Student: The target is the bacterial protein YunG: MISSSEENIKEFQNILYKCWSINSSSKWTSNNPANGQCGVTSLVVNDFFGGDILKTKTLEGWHYYNRIEDNRFDFTDSQFLEKPMYLDILSNREEAFSDTNTEQYEYLRSRIKEYYSNM
The starting antibody Fv is: VH: QVQLVQSGAEVKKPGSSVKVSCKASGGTYDDPTVSWVRQAPGQGLEYLGEVNPEFGIANYNKKFKGRVTITADKSTSTAYMELSSLRSEDTAVYYCARVDFPDDPGEEAKTYWGQGTMVTVSS VL: DVVMTQSPLSLPVTLGQPASISCRSSQSVQLNDGNTFLNWFQQRPGQSPRRLIYKASNRASGVPDRFSGSGSGTDFTLKISRVEAEDVGVYYCMQSLHAPRTFGQGTKLEIK

A model of the two together, with the target as the first chain:
Amino acid sequence: MISSSEENIKEFQNILYKCWSINSSSKWTSNNPANGQCGVTSLVVNDFFGGDILKTKTLEGWHYYNRIEDNRFDFTDSQFLEKPMYLDILSNREEAFSDTNTEQYEYLRSRIKEYYSNM
Amino acid sequence: QVQLVQSGAEVKKPGSSVKVSCKASGGTYDDPTVSWVRQAPGQGLEYLGEVNPEFGIANYNKKFKGRVTITADKSTSTAYMELSSLRSEDTAVYYCARVDFPDDPGEEAKTYWGQGTMVTVSS
Amino acid sequence: DVVMTQSPLSLPVTLGQPASISCRSSQSVQLNDGNTFLNWFQQRPGQSPRRLIYKASNRASGVPDRFSGSGSGTDFTLKISRVEAEDVGVYYCMQSLHAPRTFGQGTKLEIK
């Protein structure tokens, strides 16, 4: 597990922008790469940082994000014009996984791990 | 295939700034996200940082406390590293490095290194 | 920052003999699933670094099979089964899990 230090969070966010694609969400576009990525991203964040998966309601359904070391982190908030109202409802990997599928999750997870393996 | 070509050696006075360029040539262009690493004479390697120019997200080694700025120009496939308030201990060879991901997950990403740029800081 | 400690720092070796370089990290560089973010680089005299090993034990493309990496958690080893003249240079381990990425001090391999 890695800590939620400012450096670790910034590095992970940079890697996410590089790794998000149509293969991690069917809603991906070059203008909105985080679109539809919240479930798959919350799972991979949980893989690296540990902590909890949280959820809140939006007009389009449930939005998934993370709590790490008592702080909220929404790595996919760039998909929204305005930040959602965060209810911080406890969720889990099973619920977050319902927002994605095995192929999308393994794609994103593998690309992120390869980025960390390379320099 | 891809080559990273860095700008030439520089001699600078303490307190000044230096800006090193790193241009990708040959092969495919695309995202000029690069990492920067330095090596003081006779010393090991030290990571400085990187930036994603599309989204303005930067990761800098906190050791440099805002003295490092990394930028990129997609139109020229060129990345830049600027180090300010130079000190004699900043004398080093500065390298850029770039990682290109294949489309298929699980394939090895390709890493490219620039030739290095010597920056000498002396009175 | 995660401190990477290499041993030895200077390694004179007779041609054709094996060489072994140790690297220890101050924190685990391994995820819960066993994935390990430990890299080995070679820097030949006057050249830029090149990656030899990634994920602790995988050889990068074009790296001869006399190079091998092993280890887990915090303790890692790079081995050269039969040292050749072209292997002269400095070898660095680097962890890439914890920001910032950090390198070991380097091990200078020389032919005696």
């Amino acid at each position: 597990m890695i800590s939620s230090s400012e450096e670790n969070i910034k590095e992970f966010q940079n890697i996410l922008y590089k790794c998000w694609s149509i293969n991690s969400s069917s809603k991906w576009t070059s203008n909105n790469p985080a679109n539809g990525q919240c479930g798959v991203t919350s799972l991979v964040v949980n893989d690296f940082f540990g902590g909890d998966i949280l959820k809140t309601k939006t007009l389009e359904g449930w939005h998934y994000y993370n709590r790490i070391e008592d702080n909220r982190f929404d790595f996919t908030d760039s998909q929204f014009l305005e930040k959602p109202m965060y209810l911080d409802i406890l969720s889990n990997r099973e619920e977050a996984f319902s927002d994605t599928n095995t192929e999308q999750y393994e794609y994103l997870r593998s690309r992120i791990k390869e980025y960390y393996s390379n320099m | 295939q891809v080559q990273l070509v860095q700008s030439g050696a520089e001699v600078k006075k303490p307190g000044s700034s230096v800006k090193v360029s790193c241009k990708a040539s040959g092969g495919t262009y695309d995202d000029p996200t690069v990492s920067w690493v330095r090596q003081a004479p006779g010393q090991g390697l030290e990571y400085l940082g990187e930036v994603n120019p599309e989204f303005g997200i930067a990761n800098y080694n906190k050791k440099f406390k805002g003295r490092v700025t990394i930028t990129a120009d997609k139109s020229t496939s060129t990345a830049y590293m600027e180090l300010s308030s130079l000190r004699s201990e900043d004398t080093a060879v500065y390298y850029c490095a770039r990682v290109d991901f294949p489309d298929d997950p699980g394939e090895e990403a390709k890493t490219y290194w620039g030739q290095g740029t010597m920056v000498t800081v002396s009175s | 920052d995660v401190v990477m400690t290499q041993s030895p720092l200077s390694l004179p070796v007779t041609l054709g003999q094996p060489a072994s370089i140790s690297c220890r990290s101050s924190q685990s560089v391994q995820l819960n699933d066993g994935n390990t973010f430990l890299n080995w680089f070679q820097q030949r005299p006057g050249q830029s670094p090149r990656r030899l090993i990634y994920k602790a034990s995988n050889r990068a493309s074009g790296v001869p099979d006399r190079f091998s990496g092993s280890g887990s958690g915090t303790d890692f080893t790079l081995k050269i089964s039969r040292v050749e003249a072209e292997d002269v240079g400095v070898y660095y381990c680097m962890q890439s899990l914890h920001a910032p990425r950090t390198f070991g001090q380097g091990t200078k391999l020389e032919i005696k």
Where do they meet?

Tutor: All structures and binding outcomes here are computational estimates, not measurements. H: and L: mark the heavy and light chains, target residues have no prefix, and numbering is sequential along each chain. The Fv covers helical stretches around E7 to Y17 and R109 to S117, plus F48. The terminal M119 sits between the two antibody chains.

Student: What is the expected outcome of H:V99N + H:D103W, relative to the start?

Tutor: Binding is likely much impaired. In CDR-H3, H:V99 rests against N118 and M119, while H:D103 has no stable contact. A polar asparagine may suit M119 poorly, but the mutant cannot be placed reliably, so the cause is uncertain. The start remains the current lead.

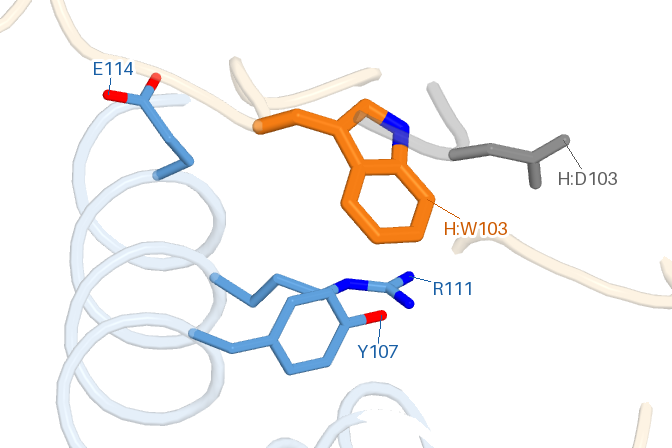
H:D103W is overlaid on the earlier pose, with the old side chain gray, the new one orange, and target residues Y107, R111 and E114 blue. In every panel, a dashed line is a polar contact in that particular model; a bond that most other predictions lack is treated as absent in the text.

Student: How would you classify H:N52H?

Tutor: Strongly enhancing, by prediction. The CDR-H2 asparagine only grazes N14, Y17 and K18, whereas histidine settles against K18. Its larger ring probably fills space beside the lysine's long side chain. This mutant becomes the current lead.

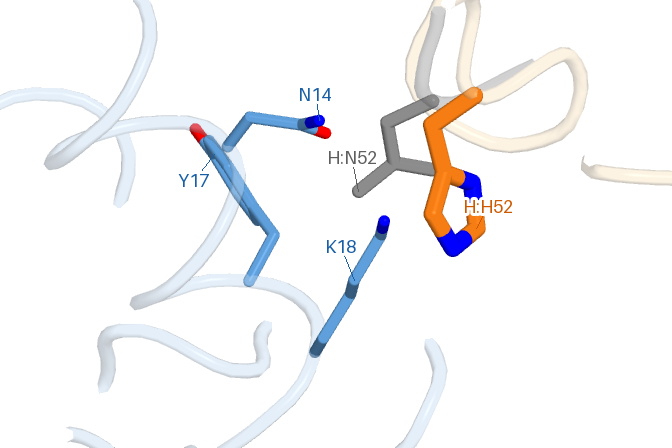
H:N52H is shown with N14, Y17 and K18.

Student: If the current lead acquires L:N35D + L:A99L, which way does binding move?

Tutor: Downward, in the prediction. L:D35 adds a salt bridge to K113, but leucine in CDR-L3 keeps only E11, losing alanine's contacts with E7 and N8, including a backbone hydrogen bond to N8. Salt bridges from H:K62 to E7 and L:K55 to E114 also go. These losses may outweigh the gains, and neither change is kept.

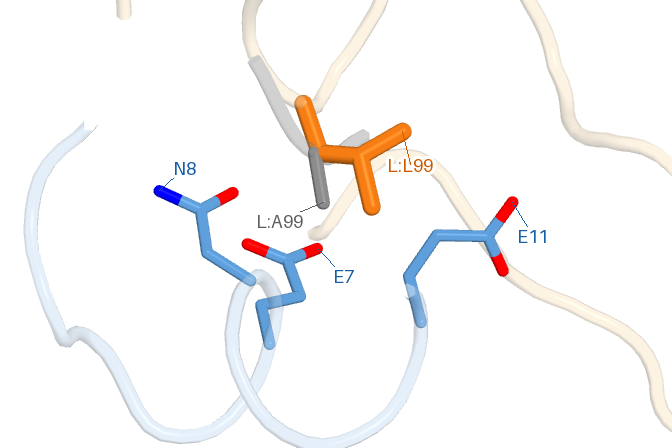
L:A99L is shown with E7, N8 and E11.

Student: What should I expect from L:Y54Q + L:A99K?

Tutor: Much weaker predicted binding, so both are dropped. Framework position L:54 hardly reaches the target with either residue. L:K99 forms a salt bridge with E11 but gives up E7 and N8, while H:F55 and H:I57 lose Y17. A new charge pair apparently cannot make up for the lost fit.

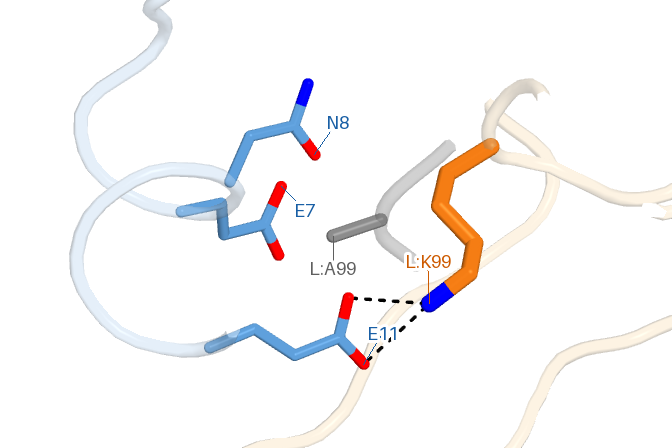
L:A99K is shown with E7, N8 and E11.

Student: Is H:F55G + L:A99N enhancing, neutral or detrimental?

Tutor: Severely detrimental, as modelled. Glycine removes the ring that lies against Y17 and P33, and may loosen CDR-H2. L:N99 keeps the backbone bond to N8 and adds a hydrogen bond to E11, though it no longer packs against N8. Either change could be responsible, and the current lead stands.

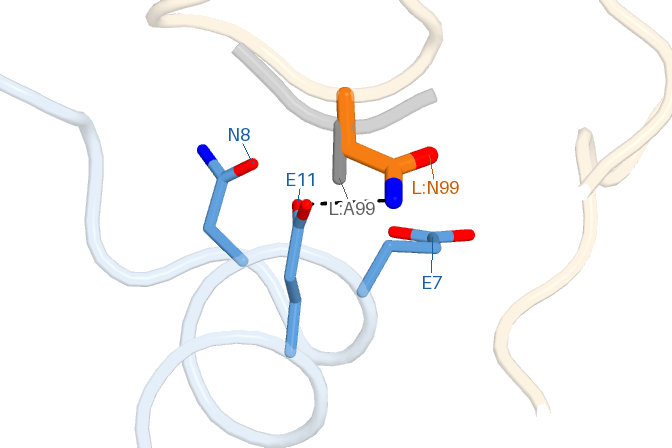
L:A99N is shown with E7, N8 and E11.

Student: Where would H:H52F + H:A109L take binding?

Tutor: Probably nowhere; the prediction stays about flat. H:F52 reaches beyond K18 to N14, I15 and Y115, and H:L109 presses on E114 and N118, which alanine only skims. However, L:R51 loses its hydrogen bond to N118 and L:K55 its salt bridge to E114. Added packing and lost polar bonds may cancel, and the pair is not adopted.

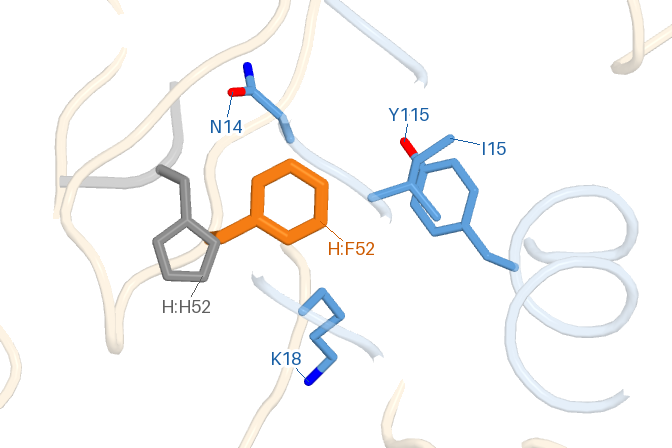
H:H52F is shown with N14, I15, K18 and Y115.

Student: How is L:L31M + L:N39D expected to compare with the current lead?

Tutor: Likely far worse, so it is set aside. In CDR-L1, L:L31 leans on F48, and L:N39 lies at the fringe of S117 and N118. A partly buried charge at L:39 could be costly, but there is no dependable structure of the mutant to show this.

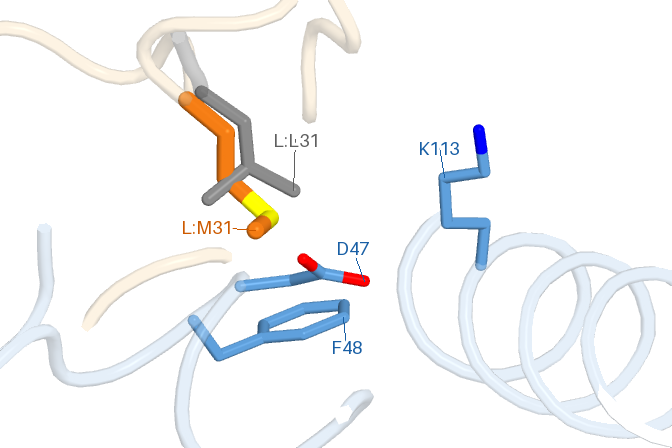
L:L31M is overlaid on the earlier pose beside D47, F48 and K113.

Student: How does L:F37Y rate?

Tutor: Detrimental to predicted affinity, so phenylalanine stays. Both rings contact K113 and Y116. Elsewhere, H:W113 loses M119, while H:V99 gains it and H:F101 gains K18. These contacts do not explain why the added hydroxyl hurts.

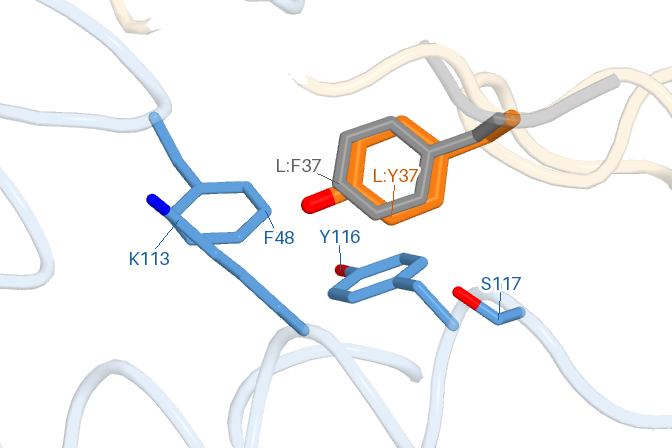
L:F37Y is shown with F48, K113, Y116 and S117.

Student: Suppose the current lead takes on H:H52F + H:F55I. Which direction then?

Tutor: Upward, by prediction. H:F52 again spans N14, I15, K18 and Y115, while H:I55 keeps Y17 and trades P33 for K18. The two hydrophobic side chains plausibly fit this helix well enough to offset lost salt bridges to E11 and E114. Neither change is tested alone, so the credit goes to the pair, which enters the current lead.

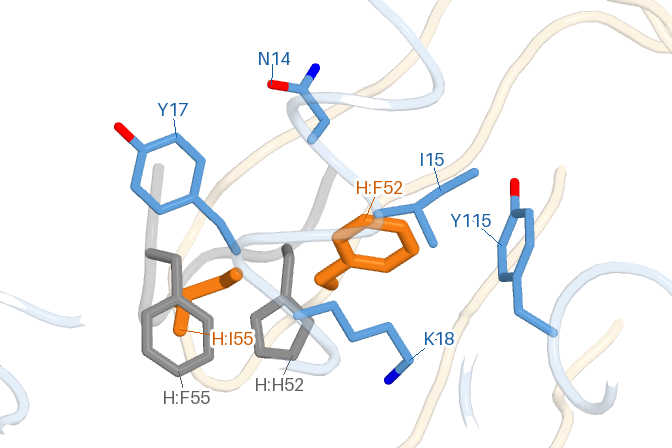
H:H52F + H:F55I is shown with N14, I15, Y17, K18 and Y115, with the old binder overlaid on the new pose.

Student: What is the forecast for H:F52K?

Tutor: Binding is expected to weaken. Lysine still contacts I15, K18 and Y115 but loses N14, and H:I55 comes off Y17. A flexible, positive side chain beside K18 probably suits this patch less than a ring does. H:F52 stays.

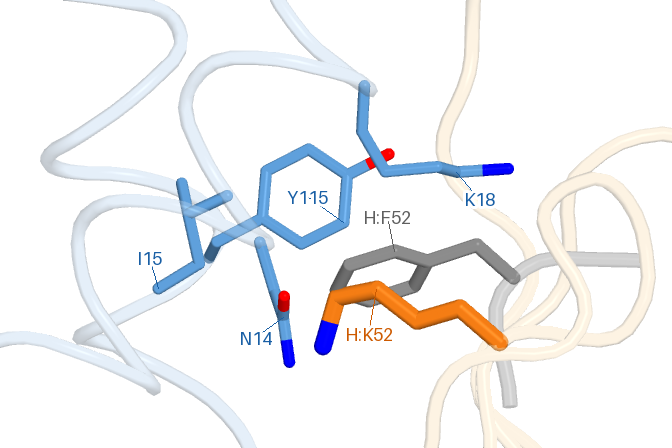
H:F52K is shown with N14, I15, K18 and Y115.

Student: What kind of effect does L:M94W + L:A99H have?

Tutor: Roughly neutral, as computed. Tryptophan contacts M119 as methionine does. L:H99 retains E7 and the backbone bond to N8, and hydrogen-bonds to E11. L:R101 regains its E11 salt bridge, but H:E50 and H:F52 lose Y115. It looks like an even trade, and neither change is carried forward.

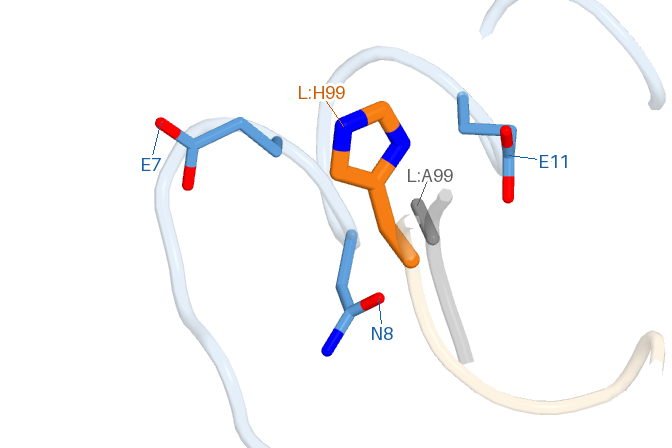
L:A99H is shown with E7, N8 and E11.

Student: Would H:E107N move binding either way?

Tutor: It is predicted to stay about level. This CDR-H3 glutamate only brushes E114, and asparagine makes no lasting contact, so there seems little to gain or lose. The current lead is unchanged.

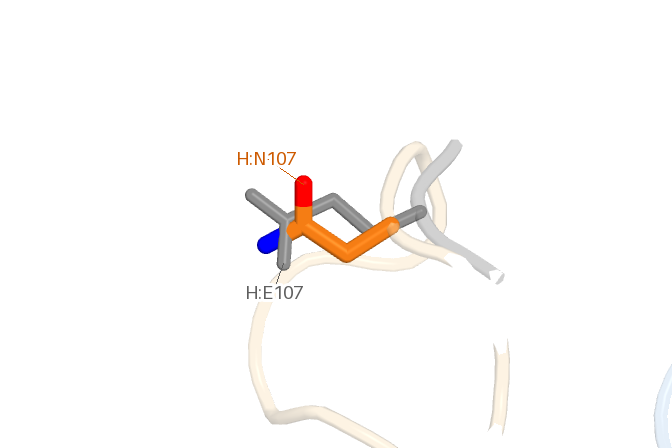
H:E107N is shown with no target residue near enough to draw.

Student: What outcome is expected for H:E50Y?

Tutor: Likely a large impairment. H:E50 sits near the like-charged E11, but it also lies against Y115 and hydrogen-bonds to it. Tyrosine may be too bulky to preserve that arrangement, although the mutant gives no trustworthy pose to check. Glutamate stays.

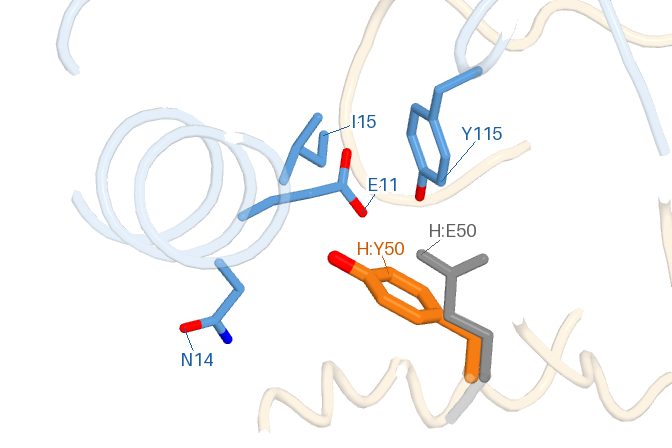
H:E50Y is overlaid on the earlier pose beside E11, N14, I15 and Y115.

Student: How would you class H:A58K + L:A99N?

Tutor: Strongly detrimental in the prediction, so neither is kept. H:K58 preserves alanine's backbone bond to N14, and L:N99 preserves its predecessor's contacts while adding a hydrogen bond to E11. H:F52 loses N14, but the contacts hardly account for so large a drop.

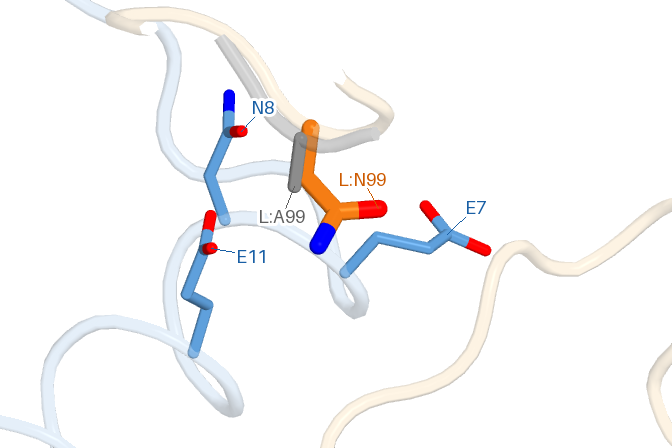
L:A99N is shown with E7, N8 and E11.

Student: And which way would binding go with L:A99N + L:R101A?

Tutor: Sharply downward, as modelled, and both are discarded. L:R101 hydrogen-bonds to the backbone of Y115 and N118 and lies against M119. Alanine cannot supply those bonds, which is a plausible cause. However, the mutant's placement is uncertain, and L:A99N, beside E7, N8 and E11, may contribute.

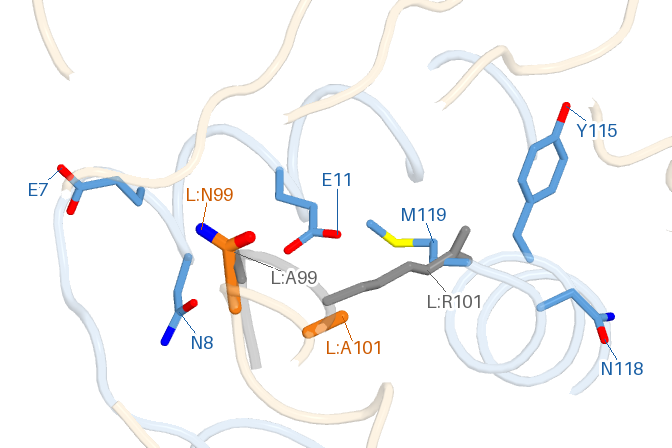
L:A99N + L:R101A is shown with E7, N8, E11, Y115, N118 and M119.

Student: Which design comes out best overall?

Tutor: The one carrying H:N52F + H:F55I, which is predicted to bind far better than the start: VH: QVQLVQSGAEVKKPGSSVKVSCKASGGTYDDPTVSWVRQAPGQGLEYLGEVFPEIGIANYNKKFKGRVTITADKSTSTAYMELSSLRSEDTAVYYCARVDFPDDPGEEAKTYWGQGTMVTVSS VL: DVVMTQSPLSLPVTLGQPASISCRSSQSVQLNDGNTFLNWFQQRPGQSPRRLIYKASNRASGVPDRFSGSGSGTDFTLKISRVEAEDVGVYYCMQSLHAPRTFGQGTKLEIK

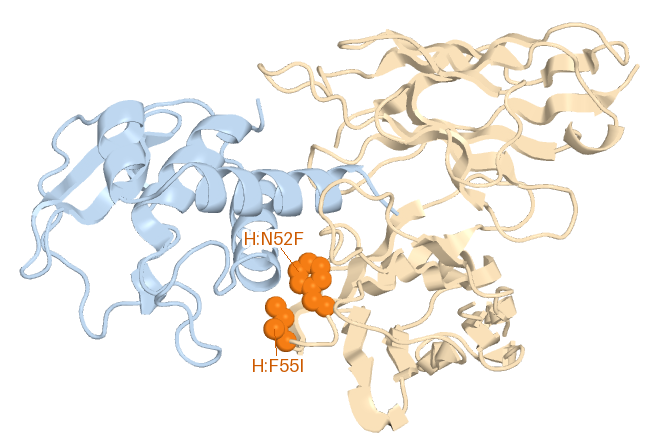
The final complex is shown with the target pale blue, the binder pale orange, and side chains that differ from the start as orange spheres.

Student: So what does YunG want from a binder?

Tutor: The predictions favor a ring at H:52 against K18, best of all phenylalanine paired with isoleucine at H:55, together covering N14, I15, Y17, K18 and Y115. They favor keeping H:E50 on Y115, hydrophobic residues such as H:V99 around M119, and L:R101 bonded to the nearby target backbone. In CDR-L1, the best design keeps L:L31 on F48, L:F37 on K113 and Y116, and the acidic L:D33 paired with R109 and K113.

They disfavor lysine at H:52 and tyrosine at H:50 or L:37. Small alanine looks safest at L:99, since no mutant replacing it comes out ahead, although each also carries a second change. Above all, they argue against trading an existing fit for one extra salt bridge or hydrogen bond.